# Side-chain changes in a minibinder against a PNPLA domain protein

The target is a PNPLA (patatin-like phospholipase) domain-containing protein from bacteria of the Telluria group. Its binding site is a largely nonpolar surface formed by two helical stretches and a neighboring loop.

The target sequence, which may be one domain of the full protein: MGTKRISLGLQGGGAFGAFGWGVLDRLLAEERLEIAAISGTSAGSVNAAVLADGYARGGGQQGARAALERFWHGLSATAAMISPVRLTPVDWAMGGTSLATSPGYQLMQLFAGLLAPPASPLSMNPLIPVLASLIDFERVRACEEIDLFIPATNIRSGKGRIFRRAELDARMIAASACLPYVFAPVVIDGEAYWDGSFVGNPSLSPLVKDGPADIVIVQNNPVARPGLPMTMSDVQSRTSEIAFNVAFVREVASIRHLGGLPDAEDNDRVHAAAVRLHLISGNETLQQLDLSSKFNTELPFLLRLRALGVETAERWLARNLDRIGRMSTMDPVPVHEAELLTGTGD

The starting binder, 94 residues long: SEPEVRMAIGFVRWMKMMLADPLPGLDEEKMYFLVKLLNAFVDQIAPEIKKEYYDELKRLLNELKNAKPEERDEVARRIIEVLSKVEKDLLSQL

Modelled complex:
């Protein structure tokens, strides 16, 4: 056979989802890999849905690659029609990655900190019709070959809700990608939701339980940044990146140390013990980009991020393809110093 | 309900903003995606608007899809006229 079945964990990151597109494009081209389950959060949930749409359209994994390409081109083509934030001629002369000098971006930042966001859960969210125009959710729901797990955060309870493939429509993907400082909440079944990254970026537990034991995580949420945020919008963006990385690190640590599960959940401990974790990360490059770059939907920028993703995945596969099925390739998470302090006298 | 009517007003105003820009400057690919997006917005508000407005908007969007570049602004004006009637009707429900 020679085919290895894997689970994917896809992080969010706004436009940095195009790095994830590049990684996915390379993984889908690898004939020795079969993607069987995906947990995708925020921009990762978009990539997951598009992948399933394309897979179900025809051609399997090659159909998924075609759909990802059509989606990111289509997203870029429509972005100028609904976004006040665009690169200026000066921005293009400066390399086309940063929005820092864009008048629309500067105005958005000035008012975001001064204006109360709408409190109403039924306030407008343009992601829903945008996603519905670009993704065929009938095909997503029909894609039985690939399990999908899409987290969103219930605003009132603070708990995560995982939406599964058979129930997905544009609302669930929009809910997963609904950053509170950018979009109005999404209401589903009478409950209001924000971005799923607050509860998992990505959520790994459904993959541990229900997916192939090799979990390949695509990391495009920046961990560190060299500069300080200079605007309230940048502060909000950086705060989210930090929180989403803490959520990710803690979930990875929890999977590795699941011996603490209640006795009634012994199956979860057995599943976690069998899991092999793998990480494909764009961090070295993505964390050097300006905070405003996550809102940049210009096609040349998205294609540069895709190219980085392809290259990163190629290098990762050259080192690690044979290790899939045999061992974890992700570095161990260091034992947190606080665990040592709390384990002796609490 | 009032929250759903307010949502519909928001999408109507957004569609009018998207149609206010000069359409002859868009290439065929951008027009294709614009029309797809406008159709999705109309479908989003469909439960809150009269069927006659829904049907007329869908017909005009199909006309916009097929319009020559020089015809696009005229078709867009007719769409905006219907959207303005929709907006007035929605506001009267608040």
């Amino acid at each position: 056979m020679g085919t290895k079945r894997i689970s994917l964990g896809l992080q969010g990151g706004g436009a940095f989802g195009a790095f994830g597109w590049g990684v996915l494009d390379r993984l889908l081209a690898e004939e020795r890999l079969e993607i069987a389950a995906i947990s995708g959060t925020s921009a990762g949930s978009v990539n997951a849905a598009v992948l399933a749409d394309g897979y179900a359209r025809g051609g399997g994994q090659q159909g998924a690659r075609a759909a990802l390409e059509r989606f990111w081109h289509g997203l870029s083509a429509t972005a100028a029609m609904i976004s006040p934030v665009r690169l200026t001629p000066v921005d293009w002369a400066m390399g086309g990655t940063s929005l820092a000098t864009s008048p629309g971006y500067q105005l958005m930042q000035l008012f975001a900190g001064l204006l109360a966001p709408p409190a109403s859960p039924l306030s407008m969210n343009p992601l829903i019709p945008v996603l519905a125009s670009l993704i065929d959710f009938e095909r997503v729901r029909a894609c039985e070959e690939i399990d999908l797990f899409i987290p969103a955060t219930n605003i009132r309870s603070g708990k995560g809700r995982i939406f599964r493939r058979a129930e997905l429509d544009a609302r669930m993907i929009a809910a997963s990608a609904c950053l509170p400082y950018v979009f109005a909440p999404v209401v589903i079944d009478g409950e209001a939701y924000w971005d799923g990254s607050f509860v998992g970026n990505p959520s790994l537990s459904p993959l541990v339980k229900d997916g192939p034991a090799d979990i390949v995580i695509v990391q495009n949420n920046p961990v560190a940044r060299p500069g300080l945020p200079m605007t309230m919008s940048d502060v909000q963006s950086r705060t989210s990146e930090i929180a989403f990385n803490v959520a990710f690190v803690r979930e990875v640590a929890s999977i590795r140390h699941l011996g603490g599960l209640p006795d009634a959940e012994d199956n979860d401990r057995v599943h976690a013990a069998a899991v092999r974790l793998h990480l494909i990360s764009g961090n070295e490059t993505l964390q050097q980009l300006d905070l405003s770059s996550k809102f940049n939907t210009e096609l040349p920028f998205l294609l540069r991020l895709r190219a980085l993703g392809v290259e990163t995945a190629e290098r990762w596969l050259a080192r690690n393809l044979d290790r899939i099925g045999r061992m974890s390739t992700m570095d161990p998470v260091p034992v947190h110093e606080a665990e040592l302090l709390t384990g002796t006298g609490d | 309900s009032e929250p759903e009517v307010r949502m519909a007003i928001g999408f109507v105003r957004w569609m009018k903003m998207m149609l206010a820009d000069p359409l002859p400057g868009l290439d065929e690919e951008k027009m294709y995606f614009l029309v797809k997006l406008l159709n999705a917005f109309v479908d989003q508000i469909a439960p809150e608007i009269k069927k006659e407005y829904y049907d007329e908007l869908k017909r005009l969007l199909n006309e916009l899809k097929n319009a020559k570049p020089e015809e696009r602004d005229e078709v867009a004006r007719r769409i905006i006229e219907v959207l303005s009637k929709v907006e007035k009707d929605l506001l009267s429900q608040l």

One side of the target's site runs from Gly74 to Ile82 and includes Met81. The other runs from the loop around Met124 into a helix bearing Pro129, Val130 and Ser133. The binder meets this surface with Phe11, Trp14 and Met18 from its first helix, and with one face of its second helix, from Lys30 to Phe41.

Every structure and binding outcome here is predicted, and none is measured. Each mutant is compared with the parent, meaning the best design up to that point. All changes are in the binder.

## Ala40 to His

What happens when a ring replaces this methyl group in the second helix? The change is predicted to weaken binding greatly. Ala40 lies against the target's Pro129 and Ser133, and with histidine the model cannot place the binder reliably. The likely reason is that the two helices meet too closely to admit a ring. Ala40 stays.

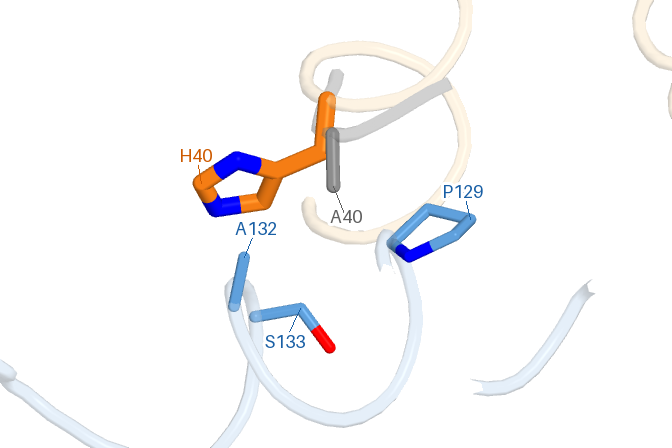
Ala40 to His, with the old side chain in gray, the new one in orange, and target Pro129, Ala132 and Ser133 in blue. Throughout, dashed lines are the polar contacts of just the one model drawn; the description keeps to bonds found in a majority of the models.

## Phe11 to Tyr

Does a hydroxyl on this first-helix ring matter? The mutant comes out ahead in the prediction. Phe11 touches the target's Met124, Pro126 and Pro129. Tyrosine gives up Pro126, keeps the others and forms a hydrogen bond to the backbone of target Asn125. Loops often leave backbone groups available for such bonds, which may explain why a polar tip suits this spot. Tyr11 is carried forward.

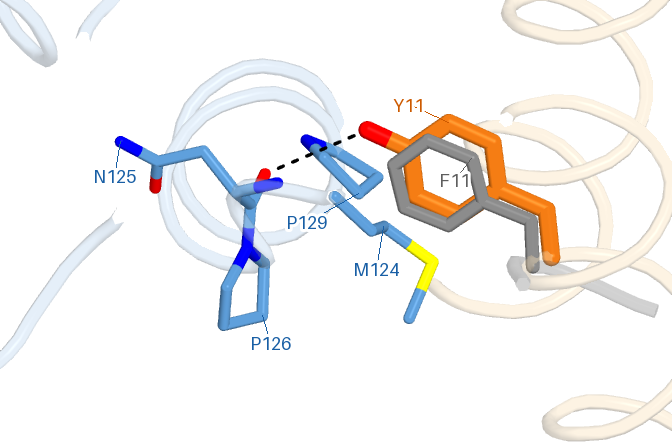
Phe11 to Tyr beside target Met124, Asn125, Pro126 and Pro129.

## Phe33 to Tyr and Leu37 to Trp

How does the second helix respond to two larger side chains? By the model, this mutant is far less likely to bind. In the parent, Phe33 rests against the target's Gly74, Ala77 and Leu134, while Leu37 meets Thr78 and Val130. The mutant has no dependable bound arrangement. Crowding between the target's helices is plausible, though neither change can be blamed separately. Both are dropped.

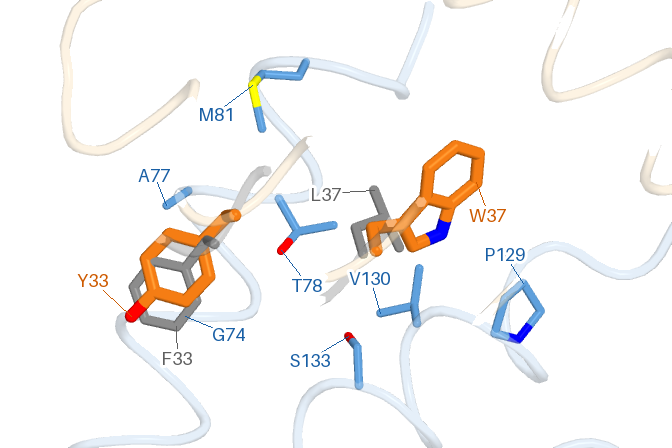
Phe33 to Tyr and Leu37 to Trp among target Gly74, Ala77, Thr78, Met81, Pro129, Val130 and Ser133.

## Asp21 to Arg and Gln44 to Val

What follows from changing a loop residue and a second-helix residue together? The pair is predicted to strengthen binding. Asp21 has no lasting contact with the target, whereas the longer arginine lies along target Met81 and hydrogen-bonds to the backbone of Ala80 and Met81. Gln44 only grazes target Ile128, while valine settles against Pro129. Meanwhile, the binder's Met18 loosens its contact with target Ile82.

The new hydrogen bonds, the nonpolar contact or both could account for the gain. Both changes join the parent.

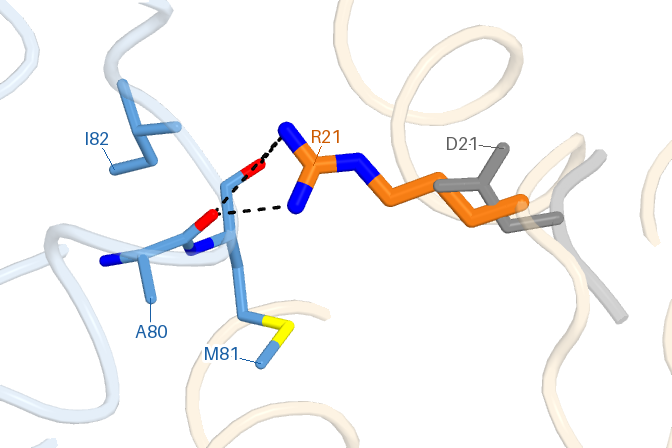
Asp21 to Arg near target Ala80, Met81 and Ile82.

## Met18 to Leu and Lys36 to Gln

What do a branched side chain at 18 and a neutral one at 36 do? The calculation disfavors the combination. Leu18 makes firmer contact with target Ile82 than methionine does, and the binder's Leu37 reaches target Pro129. However, Lys36 lies against target Ser133 and hydrogen-bonds to its backbone, while glutamine merely brushes it. Losing that bond may outweigh the added contacts, although the changes are not tested apart. Neither is kept.

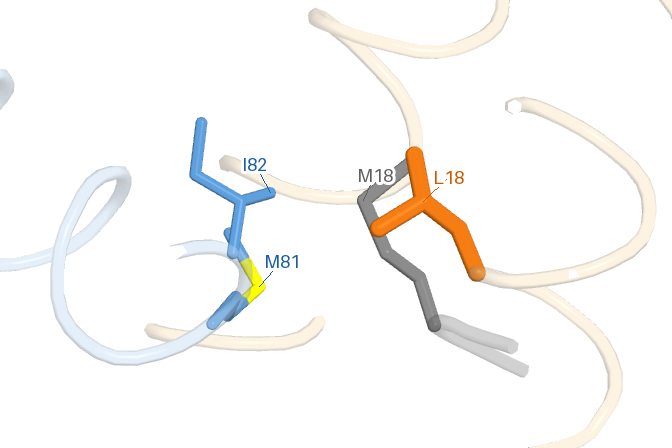
Met18 to Leu next to target Met81 and Ile82.

## Phe33 to Asn

Can a small amide stand in for this aromatic ring? The mutant comes out behind in the prediction. Phenylalanine spans the target's Gly74, Ala77 and Leu134, but asparagine hardly reaches Ala77. The binder shifts, bringing its Val44 against target Ile128. Glycine and alanine leave a shallow nonpolar patch that a broad ring probably covers better than a short polar group. The parent keeps Phe33.

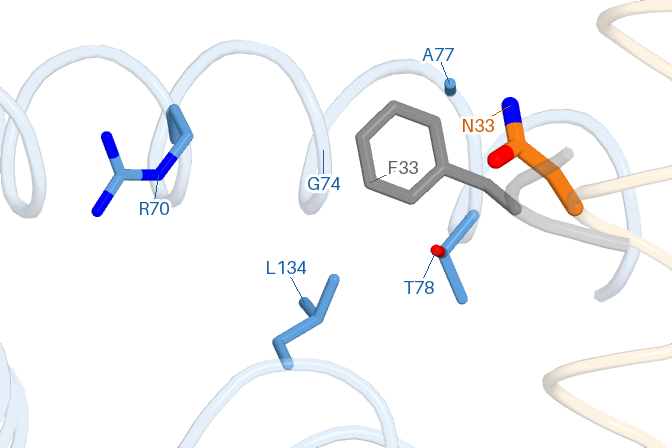
Phe33 to Asn with target Arg70, Gly74, Ala77, Thr78 and Leu134.

## Met7 to Glu

Does a negative charge early in the first helix make a difference? Predicted binding is essentially unchanged. Met7 skims the target's Ser123 and Met124, and glutamate sits more closely against both. Closer contact at this edge of the site evidently counts for little here, so Met7 remains in the parent.

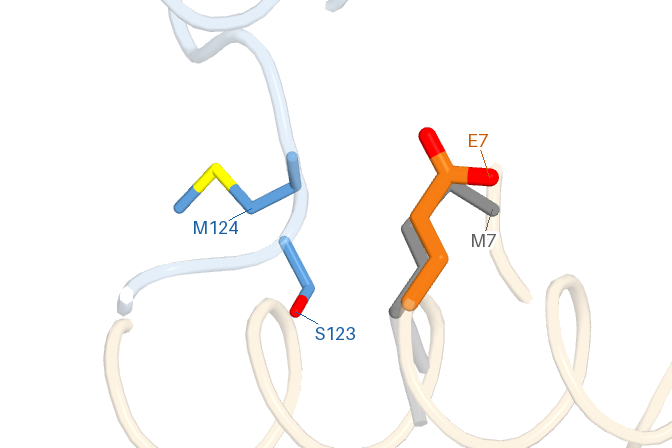
Met7 to Glu beside target Ser123 and Met124.

## Ala40 to Ile

How does a branched hydrocarbon fare at position 40? It is strongly disfavored by the calculation. Alanine's fit against target Pro129 and Ser133 gives way to a complex that cannot be modelled with confidence. Polar histidine and nonpolar isoleucine fare alike, which points to size as the problem. Alanine is retained.

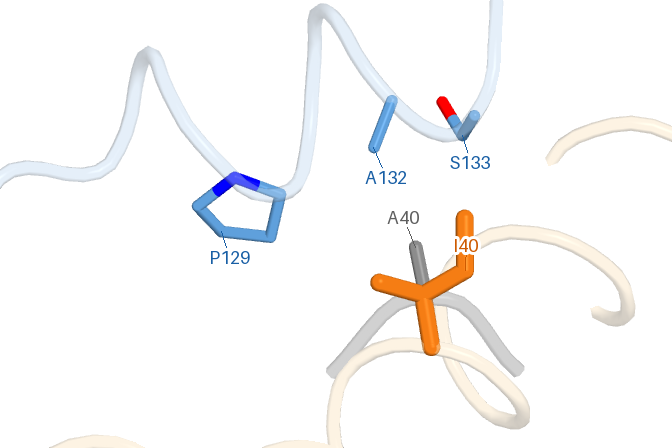
Ala40 to Ile facing target Pro129, Ala132 and Ser133.

## Trp14 to Phe

What is the effect of a smaller aromatic ring in the first helix? The model rates this mutant more likely to bind. In the parent, Trp14 contacts the target's Met124 and Pro126. Phenylalanine contacts Ile82 and Met124, bridging the two sides of the site.

Other binder residues gain contacts too: Tyr11 with target Asn125, Met18 with Ile82 and Leu37 with Pro129. The smaller ring may let its neighbors seat more closely. Phe14 passes into the parent.

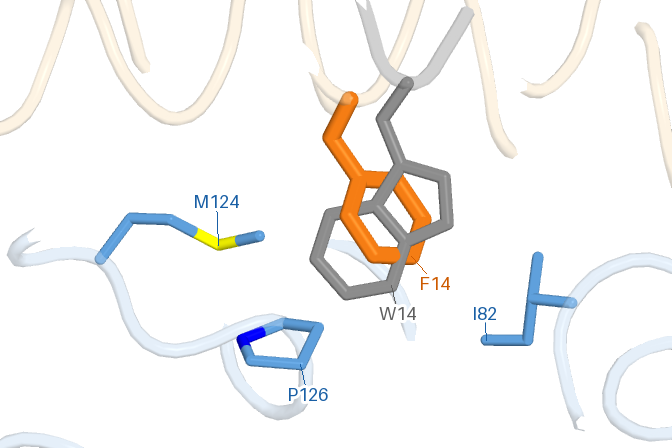
Trp14 to Phe among target Ile82, Met124 and Pro126.

## Phe41 to Tyr

What does a hydroxyl do on this second-helix ring? The mutant falls far behind in the prediction. Both rings rest on target Pro129, so the contacts do not explain the loss. One possibility is that the hydroxyl is shielded from water without finding a hydrogen-bond partner, unlike that of the binder's Tyr11. Phe41 stays.

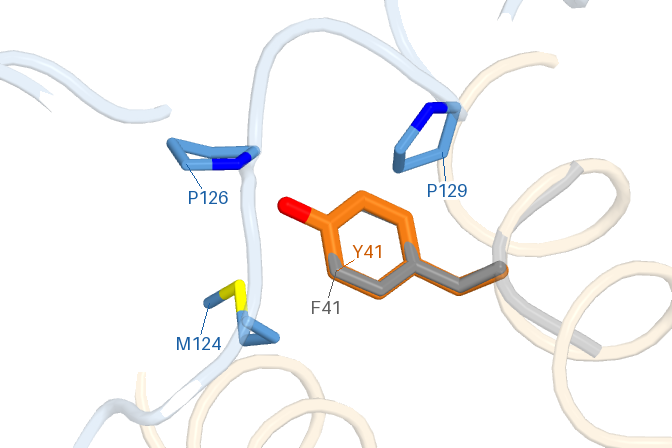
Phe41 to Tyr near target Met124, Pro126 and Pro129.

## Met7 to Tyr

How does an aromatic side chain behave at position 7? The prediction puts it about level with the parent. Met7 now rests against target Ser123, while tyrosine makes only glancing contact with Ser123, Met124, Ala184, Pro185 and Val187. A wider reach without a close fit seems to add nothing, and the change is not kept.

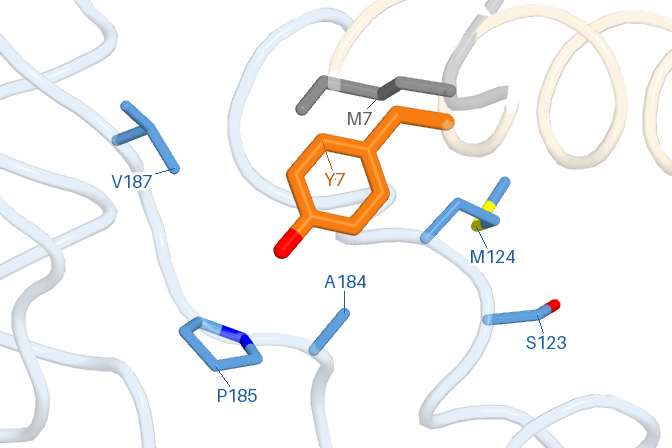
Met7 to Tyr with target Ser123, Met124, Ala184, Pro185 and Val187.

## Phe14 to Leu

Does it matter whether position 14 is aromatic? Leucine is predicted to weaken binding. Like phenylalanine, it touches the target's Ile82 and Met124. The binder's Arg21 regains a hydrogen bond to the backbone of target Ala80 that is not steady in the current parent, but the binder's Met18 loses Ile82. Leucine may fill the space less completely than a flat ring does. The parent keeps Phe14.

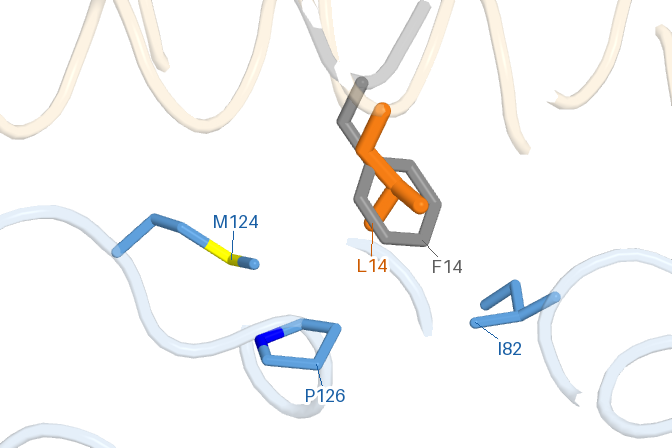
Phe14 to Leu beside target Ile82, Met124 and Pro126.

## Met7 to Glu and Leu34 to Phe

What happens when glutamate at 7 comes with a ring in the second helix? The calculation favors this pair. Position 7 trades target Ser123 for Met124, Phe34 takes over leucine's contact with target Met81, and the binder's Leu37 loses target Pro129.

Aromatic rings pair well with methionine's polarizable sulfur, and Glu7 alone makes no clear difference in an earlier parent. That hints at Phe34 as the source of the gain, but no mutant isolates it. Both changes are carried forward.

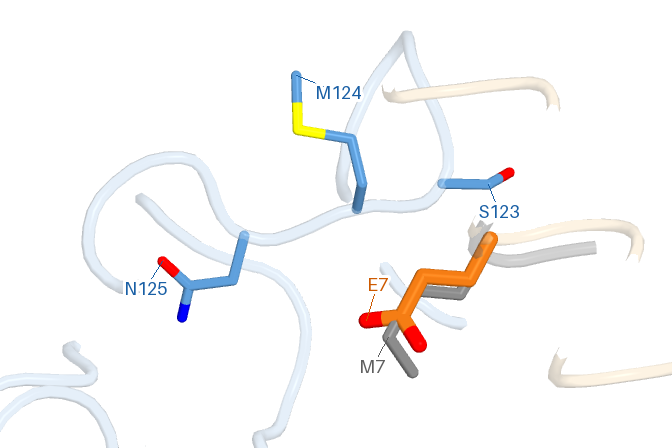
Met7 to Glu next to target Ser123, Met124 and Asn125.

## Phe14 to Trp

How does tryptophan compare when it returns in the present parent? By the model, binding becomes less likely. Tryptophan keeps the target's Ile82 and Met124 and adds Pro126, yet the binder's Tyr11 no longer nestles against target Asn125. The bulkier ring may disturb its neighbor. With both leucine and tryptophan behind it, phenylalanine appears to be the best fit of the three, and it stays.

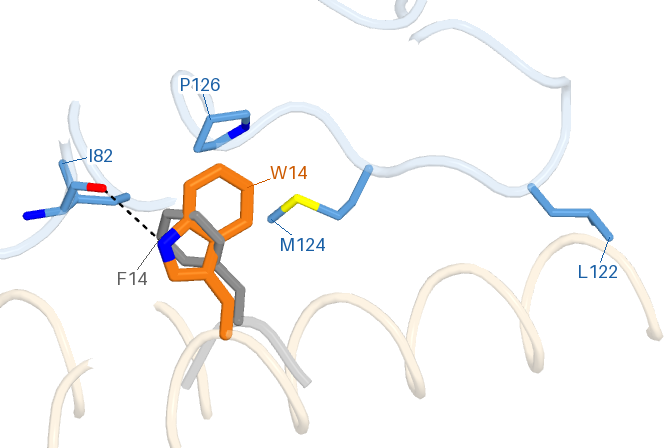
Phe14 to Trp among target Ile82, Leu122, Met124 and Pro126.

## Leu26 to Val

What does shortening this side chain in the binder's loop do? The change is predicted to strengthen binding. Leucine and valine both touch target Met81, but with valine the binder's Lys30 also meets target Ala80. The shorter side chain may let the loop and the start of the second helix draw closer to the target. Val26 is kept.

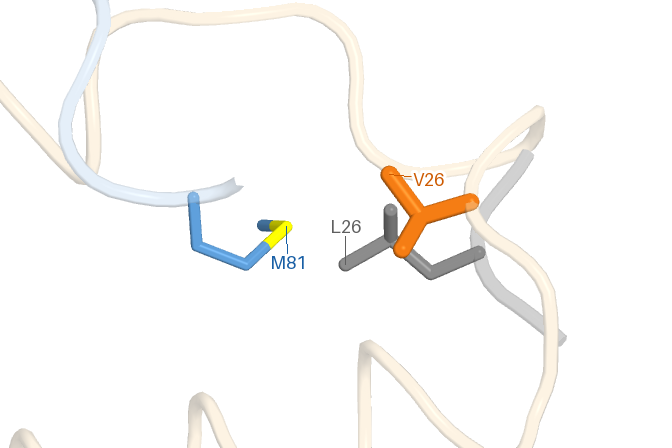
Leu26 to Val beside target Met81.

## The resulting design

The best design overall combines Met7 to Glu, Phe11 to Tyr, Trp14 to Phe, Asp21 to Arg, Leu26 to Val, Leu34 to Phe and Gln44 to Val. It comes out far ahead of the starting binder in the prediction, and its interface is modelled with confidence.

Its sequence: SEPEVREAIGYVRFMKMMLARPLPGVDEEKMYFFVKLLNAFVDVIAPEIKKEYYDELKRLLNELKNAKPEERDEVARRIIEVLSKVEKDLLSQL

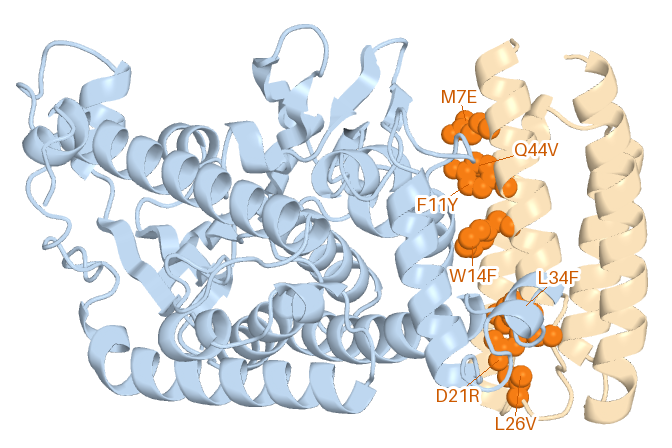
The whole complex, with the target in pale blue, the binder in pale orange and side chains that differ from the start as orange spheres.

## What this target wants from a binder

The predictions favor a closely fitted nonpolar face. On the binder's first helix, a medium-sized aromatic ring at 14 bridges target Ile82 and Met124. On the second, Phe33 covers target Gly74, Ala77 and Leu134, and Leu37 meets Thr78 and Val130. The binder's Ala40, Phe41 and Val44 gather around target Pro129, while its Val26 and Phe34 flank target Met81.

Around that face, the favored designs hydrogen-bond to the target's backbone: Tyr11 to Asn125, Arg21 to Ala80 and Met81, and Lys36 to Ser133. Binder position 7 tolerates quite different side chains.

The calculations argue most strongly against bulk at binder position 40, a hydroxyl at 41, and enlarging 33 and 37 together. They also disfavor a small polar residue at 33, leucine or tryptophan at 14, and Leu18 paired with Gln36.